# Nanobody design review: molybdopterin synthase sulfur carrier subunit

This site on the molybdopterin synthase sulfur carrier subunit from Planctomycetota posed a problem of mixed chemistry. A binder had to cover exposed hydrophobic side chains on a small sheet while accommodating the charges and free backbone groups around them. All structures and binding outcomes here were computed, not measured.

Target sequence: MSLPTITIELFGMPRARAGVRELVVSAATVGDALAEVIAKCPTLANVVNADGGLAPQYLLSLDGKRFVSDVSQPLQPGDRLLLLSSDAGG

Starting nanobody: QVQLVESGGGLVQAGGSLRLSCAVSGRILRAYVFGWFRQAPGKEREFVATILWSPNSPLYADSVKGRFTISRDTAKNMVFLQMNSLKIEDTALYYCAVDSRFPDESFESEDAYDYWGQGTQVTVSS

Numbering runs sequentially along each chain, without an antibody scheme. Each design was made from the incumbent, the best design up to that point, and compared with it.

## The strand edge and the loops around it

F107D replaced a CDR3 ring that lay against target Gly64, Lys65, Arg66 and Phe67, at a position whose backbone hydrogen-bonded to that of Lys65. The thing to know about F107D was that it greatly weakened the predicted interaction. No reliable pose emerged, plausibly because a short carboxylate could not cover that surface and was costly to bury.

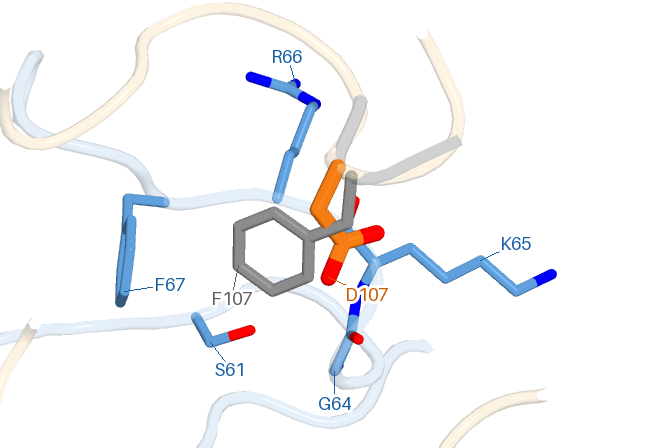
F107D laid onto the earlier pose, with the old side chain gray, the new one orange, and target Ser61 and Gly64 to Phe67 blue. Here and below, any dashes link polar atoms that lie close in one sampled model; the text follows the consensus of the predictions, so the two can differ.

S54I changed a CDR2 serine that grazed target Leu84. Predicted affinity came back essentially flat, and the substitution was not kept. Isoleucine also only grazed Leu84, apparently burying little extra surface, while binder Leu52 lost contact with target Phe67.

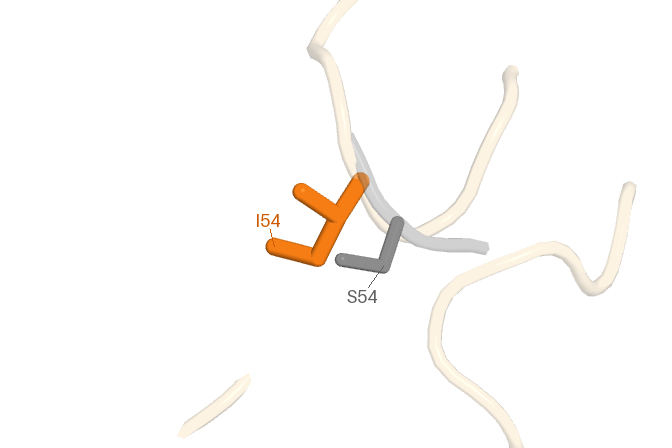
S54I, with no target residue close enough to be drawn.

F102I, E105G and F107W were combined in CDR3. Binder Phe102 had rested on target Leu59 and Phe67, while Glu105 brushed the strand that Phe107 covered. The set probably impaired binding, according to the model. The complex was too uncertain to interpret, and no substitution could be singled out.

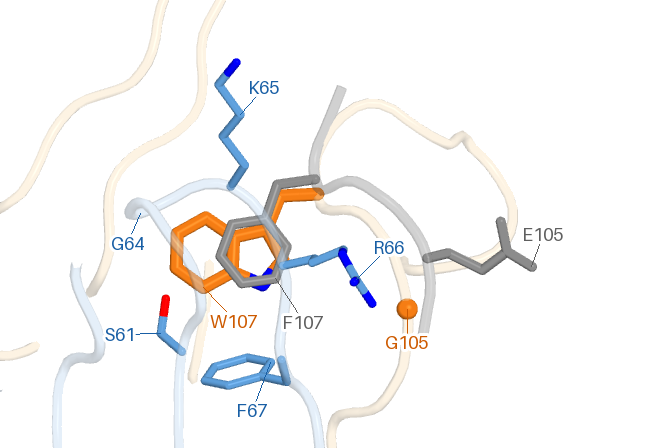
F107W and E105G beside target Ser61 and Gly64 to Phe67.

D104G and F107L changed an aspartate that skimmed target Arg66, Phe67 and Val68, along with the ring on the strand edge. The main finding was a weaker predicted interaction. There was no dependable pose, though the loss of aromatic surface may have contributed.

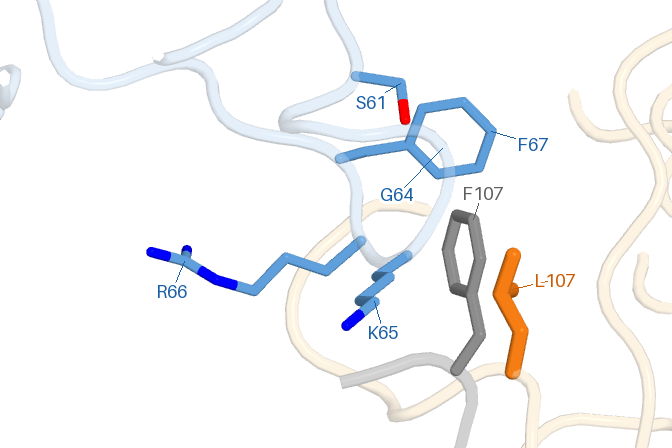
F107L beside target Ser61 and Gly64 to Phe67.

S57G, F102H and F107R altered a serine lightly touching target Leu82 and both CDR3 rings on target Phe67. Predicted affinity went down. The binder could not be placed with confidence, perhaps because polar side chains suited the hydrophobic patch poorly.

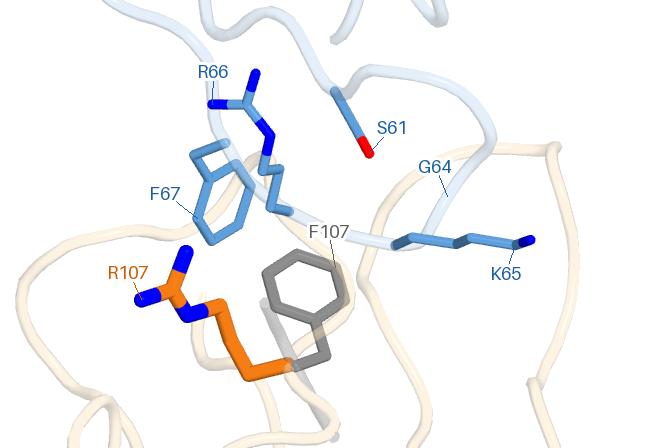
F107R laid onto the earlier pose, with target Ser61 and Gly64 to Phe67.

Y32F, L52Y and W53D spanned CDR1 and CDR2. Binder Tyr32 had contacted target Leu59, Phe67 and Ser86, hydrogen-bonding to the Ser86 backbone, while binder Leu52 and Trp53 met target Phe67 and Ala88 respectively. The prediction was that these probably harmed binding. Without a trustworthy pose, the missing hydroxyl, added bulk and new charge all remained possible causes.

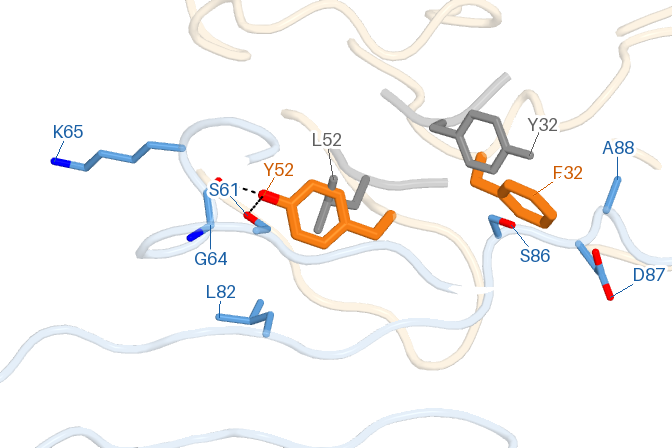
L52Y and Y32F with target residues including Gly64, Lys65, Leu82 and Ser86.

A31G and E105G removed side chains in marginal contact with target Ala88 and with target Lys65 to Phe67, respectively. The point to note was that the pair weakened the modelled interaction. No clear pose resulted, and such faint contacts did not explain the loss, although glycines may have loosened the loops.

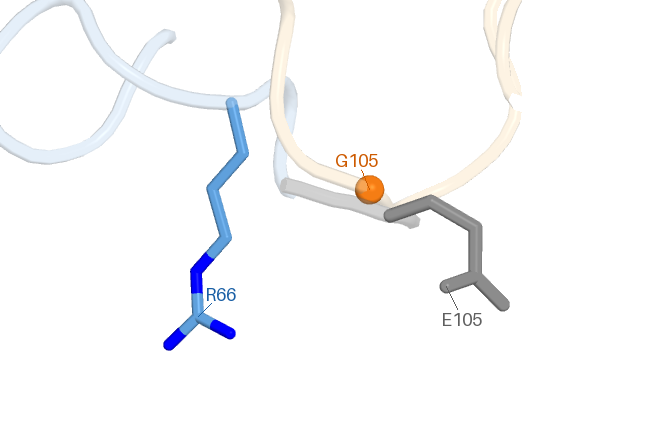
E105G beside target Arg66.

F107L alone exchanged the ring on target Gly64 to Phe67 for a branched aliphatic group. Computed affinity fell, leaving the starting nanobody as incumbent. The pose was again uncertain, suggesting that hydrophobicity was insufficient here without the size and flat shape of phenylalanine.

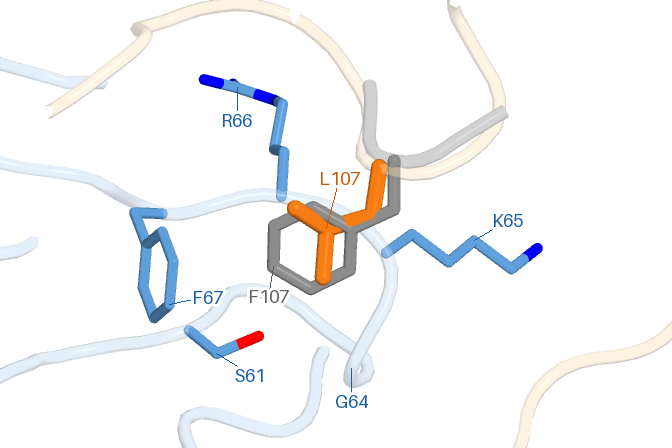
F107L laid onto the earlier pose, with target Ser61 and Gly64 to Phe67.

## The sheet face and its margins

S57R lengthened the CDR2 residue that had just reached target Leu82. It probably improved binding, by the model's estimate, and became the incumbent. Binder Arg57 formed a salt bridge with target Glu9 and lay against Leu82. Arginine seemed to suit this boundary because its aliphatic stem could cover leucine while its charged tip reached the acid.

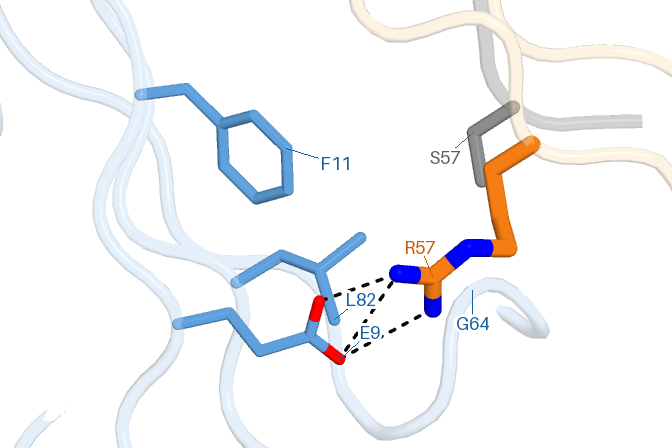
S57R with target Glu9, Phe11, Gly64 and Leu82.

L29Y, A31L and S106D changed peripheral positions. Binder Leu29 had no persistent contact, Ala31 brushed target Ala88, and Ser106 brushed target Lys65 and Arg66. What mattered was that the set sharply weakened the predicted interaction. No credible pose was found, so crowding by the larger CDR1 side chains was only a guess.

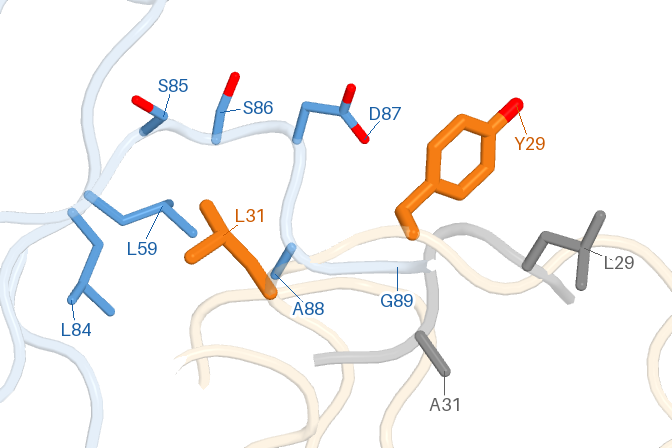
A31L and L29Y laid onto the earlier pose, with target Leu59 and Leu84 to Gly89.

P55R, D99N and S106P replaced a proline seated on target Phe11 and Leu84, an aspartate grazing target Phe67, and the serine near target Lys65 and Arg66. Predicted affinity dropped steeply. Binder Arg55 paired with target Glu9 and kept Phe11 but not Leu84, Asn99 still grazed target Phe67, and Pro106 met target Arg66. Binder Leu52 left target Phe67, and binder Arg57 sat near the like charge of target Arg80. The new salt bridge apparently could not offset the other changes.

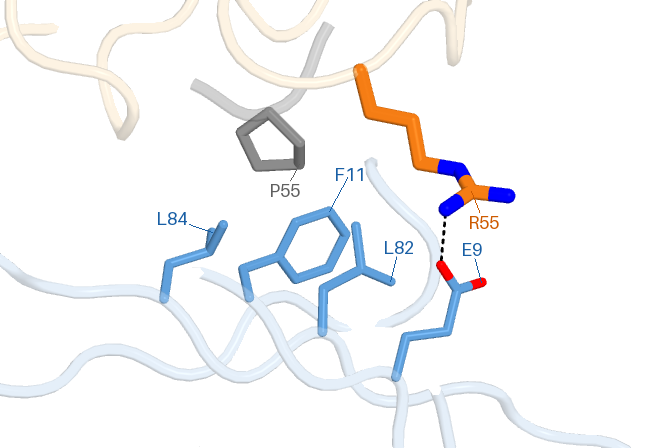
P55R with target Glu9, Phe11, Leu82 and Leu84.

D99G removed the CDR3 side chain that grazed target Phe67. It probably made little difference to modelled binding and was not retained. Gly99 had no stable contact, and binder Trp53 left target Ala88. Binder Arg57 gained a salt bridge with target Asp63 but approached target Arg80, effects that may have cancelled.

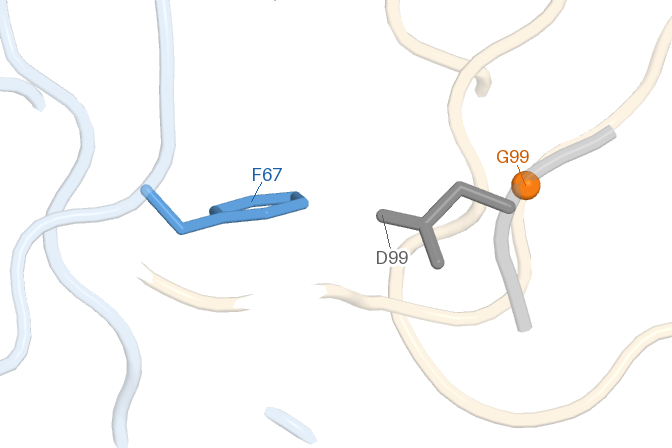
D99G beside target Phe67.

R57N, D99F and F102L changed the arginine on target Glu9 and Leu82, the aspartate near target Phe67, and a ring then resting on target Leu59. The key result was a much weaker predicted interaction. Binder Asn57 only skimmed target Gly64 and Leu82, and neither Phe99 nor Leu102 held a contact. Binder Arg30 reached target Asp87, while Trp53 left target Ala88. Losing both the salt bridge and the aromatic packing was the likely cost.

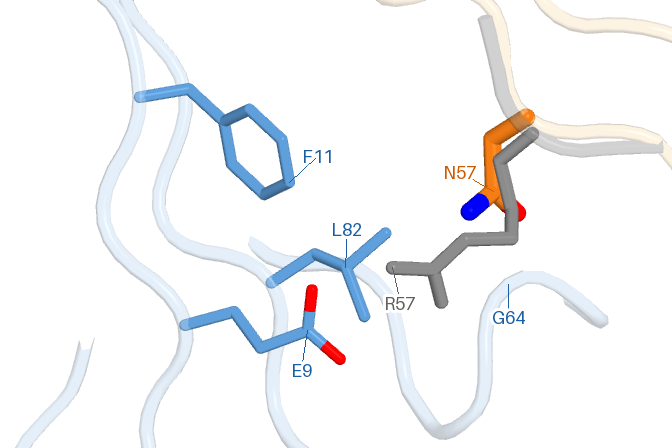
R57N with target Glu9, Phe11, Gly64 and Leu82.

L59I rebranched the binder's Leu59, which lay on target Lys65. Expected affinity stayed about level, and the incumbent stood. Isoleucine kept that contact, presumably doing the same job. Binder Tyr32 gained a hydrogen bond to the target Ser85 backbone and binder Pro55 reached target Leu82, while Trp53 lost target Ala88.

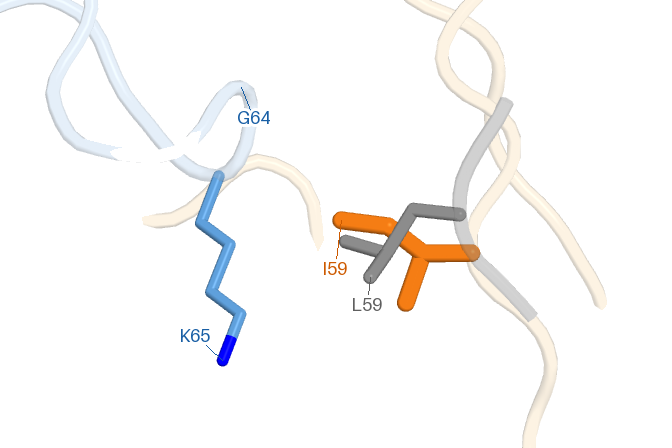
L59I beside target Gly64 and Lys65.

S54A and P55I changed adjacent CDR2 residues, the serine by then touching target Ala88 and the proline covering target Phe11 and Leu84. The pair probably improved binding in the model, and both joined S57R in the incumbent. Ile55 kept the proline's partners, while Ala54 made no lasting contact. Binder Trp53 left target Ala88, but binder Leu29 and Arg30 settled against it, Arg30 also meeting target Asp87. A better hydrophobic fit or a repositioned CDR1 could have explained the gain, which could not be assigned to either substitution.

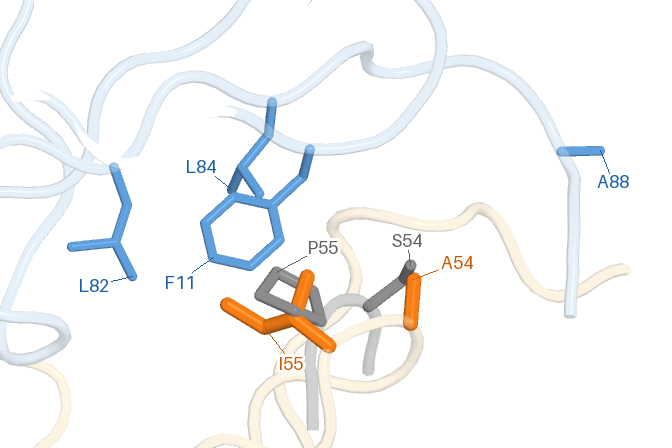
P55I and S54A with target Phe11, Leu82, Leu84 and Ala88.

## CDR1 at the target's tail, CDR2 on the sheet

R27T, I28V and L59F changed two CDR1 residues that brushed target Ala88 and Gly89, plus the leucine on target Lys65. The thing to know was that they greatly weakened the computed interaction. Binder Thr27 and Val28 held no contacts, Phe59 stayed on target Lys65, and Tyr32 gained target Leu59. Binder Leu29 lost target Ala88, and binder Asp104 lost its backbone hydrogen bond to target Arg66. A disturbed CDR1 was one plausible cause.

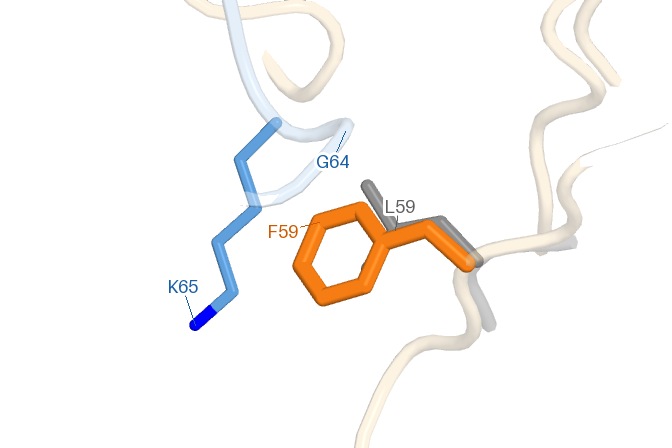
L59F beside target Gly64 and Lys65.

R30L and E105D came next. Binder Arg30 had lain along target Asp87 to Gly89, sharing a backbone hydrogen bond with Asp87, while Glu105 skimmed target Lys65 to Phe67. Predicted affinity was far lower. Leu30 merely grazed target Ser85, and Asp105 remained marginal. Binder Ile55 lost target Leu84, Arg57 neared target Arg80, and Asp104 traded its hydrogen bond with target Arg66 for bonds to target Ser69. Releasing the tail seemed the likeliest explanation.

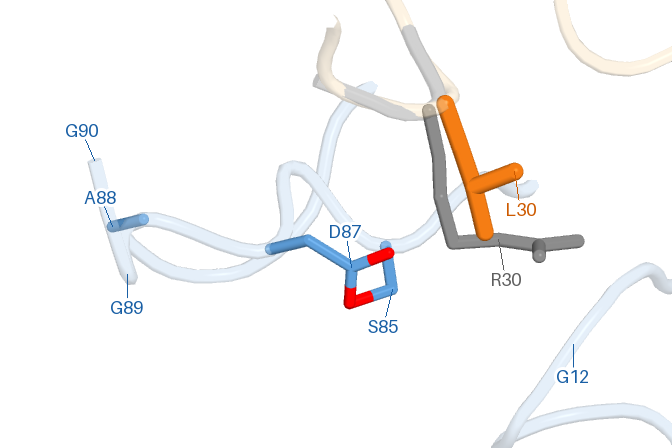
R30L with target Gly12, Ser85 and Asp87 to Gly90.

R30H and L59Q replaced that same arginine on the tail and the leucine on target Lys65. They probably impaired binding, as modelled, and were dropped. Binder His30 rested on target Leu84 instead. Gln59 contacted target Gly64 and Lys65 and hydrogen-bonded to the target Asp63 backbone, while binder Arg57 paired with Asp63 near target Arg80. These gains apparently did not replace the tail contacts.

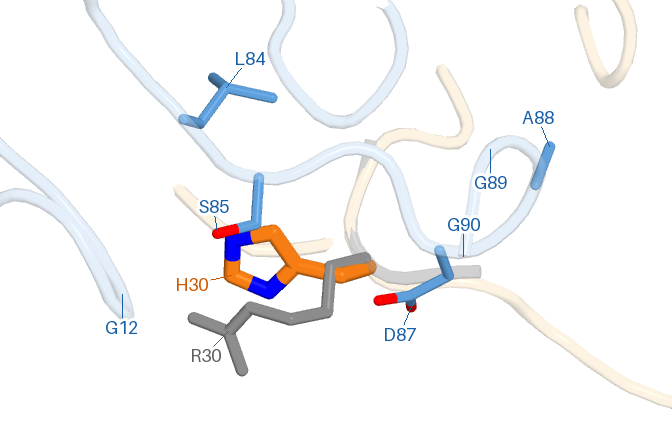
R30H with target residues including Leu84, Ser85, Asp87 and Ala88.

A31G, L52M and P58T changed an alanine lightly touching target Leu59, Phe67 and Leu84 to Ser86, a leucine then on target Leu84, and a proline with no regular partner. The point to note was a stronger predicted interaction, and all three were kept. Binder Gly31 formed a backbone hydrogen bond with target Ser86, Met52 spanned target Gly64, Phe67 and Leu84, and Thr58 remained unengaged. Binder Arg30 lost target Ala88, and Asp104 lost its backbone bond to target Arg66. Glycine may have let the backbones approach while flexible methionine filled space, but neither was tested alone.

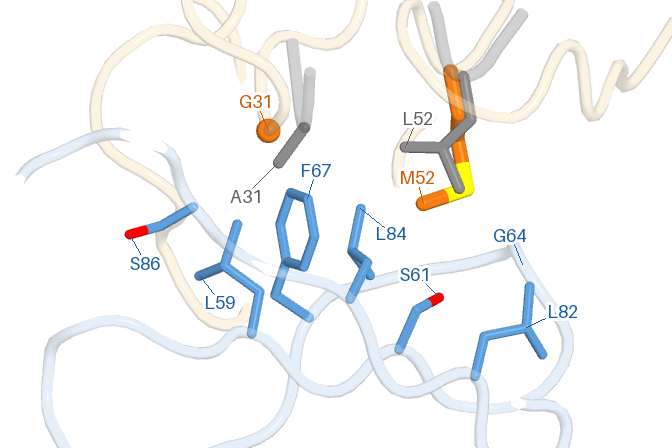
L52M and A31G with target residues including Gly64, Phe67, Leu84 and Ser86.

## The interface as a whole

The best design carried A31G, L52M, S54A, P55I, S57R and P58T. It was predicted to bind far better than the starting nanobody, with a confidently modelled interface.

Final sequence: QVQLVESGGGLVQAGGSLRLSCAVSGRILRGYVFGWFRQAPGKEREFVATIMWAINRTLYADSVKGRFTISRDTAKNMVFLQMNSLKIEDTALYYCAVDSRFPDESFESEDAYDYWGQGTQVTVSS

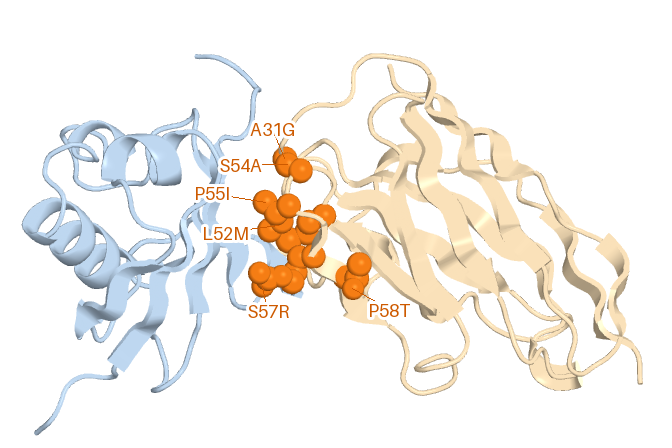
The final complex, with the target pale blue, the binder pale orange, and side chains that differ from the start as orange spheres.

The predictions favored a hydrophobic center around target Phe67, covered by binder Val33, Met52, Phe102 and Phe107. Phenylalanine at 107 combined packing with a backbone bond to target Lys65, and every design that replaced it fared worse. Nonpolar side chains also suited binder position 55, over target Phe11, and position 59, where leucine and isoleucine served about equally against target Lys65.

Around that center, the predictions favored complementary charges: binder Arg57 with target Glu9, binder Arg30 with target Asp87, and binder Asp104 with target Arg66. Only Arg57 had its benefit isolated. Binder Gly31 met the backbone of the target's tail in the best design, although A31G also appeared in a losing pair, so its value may have depended on context.

The predictions disfavored designs that replaced the CDR3 phenylalanines, removed either of those arginines, or added bulk at binder positions 29 and 31, though most of this evidence came from combined substitutions. An extra salt bridge did not ensure better predicted binding, and charge appeared most useful where it came with packing and left the hydrophobic center covered.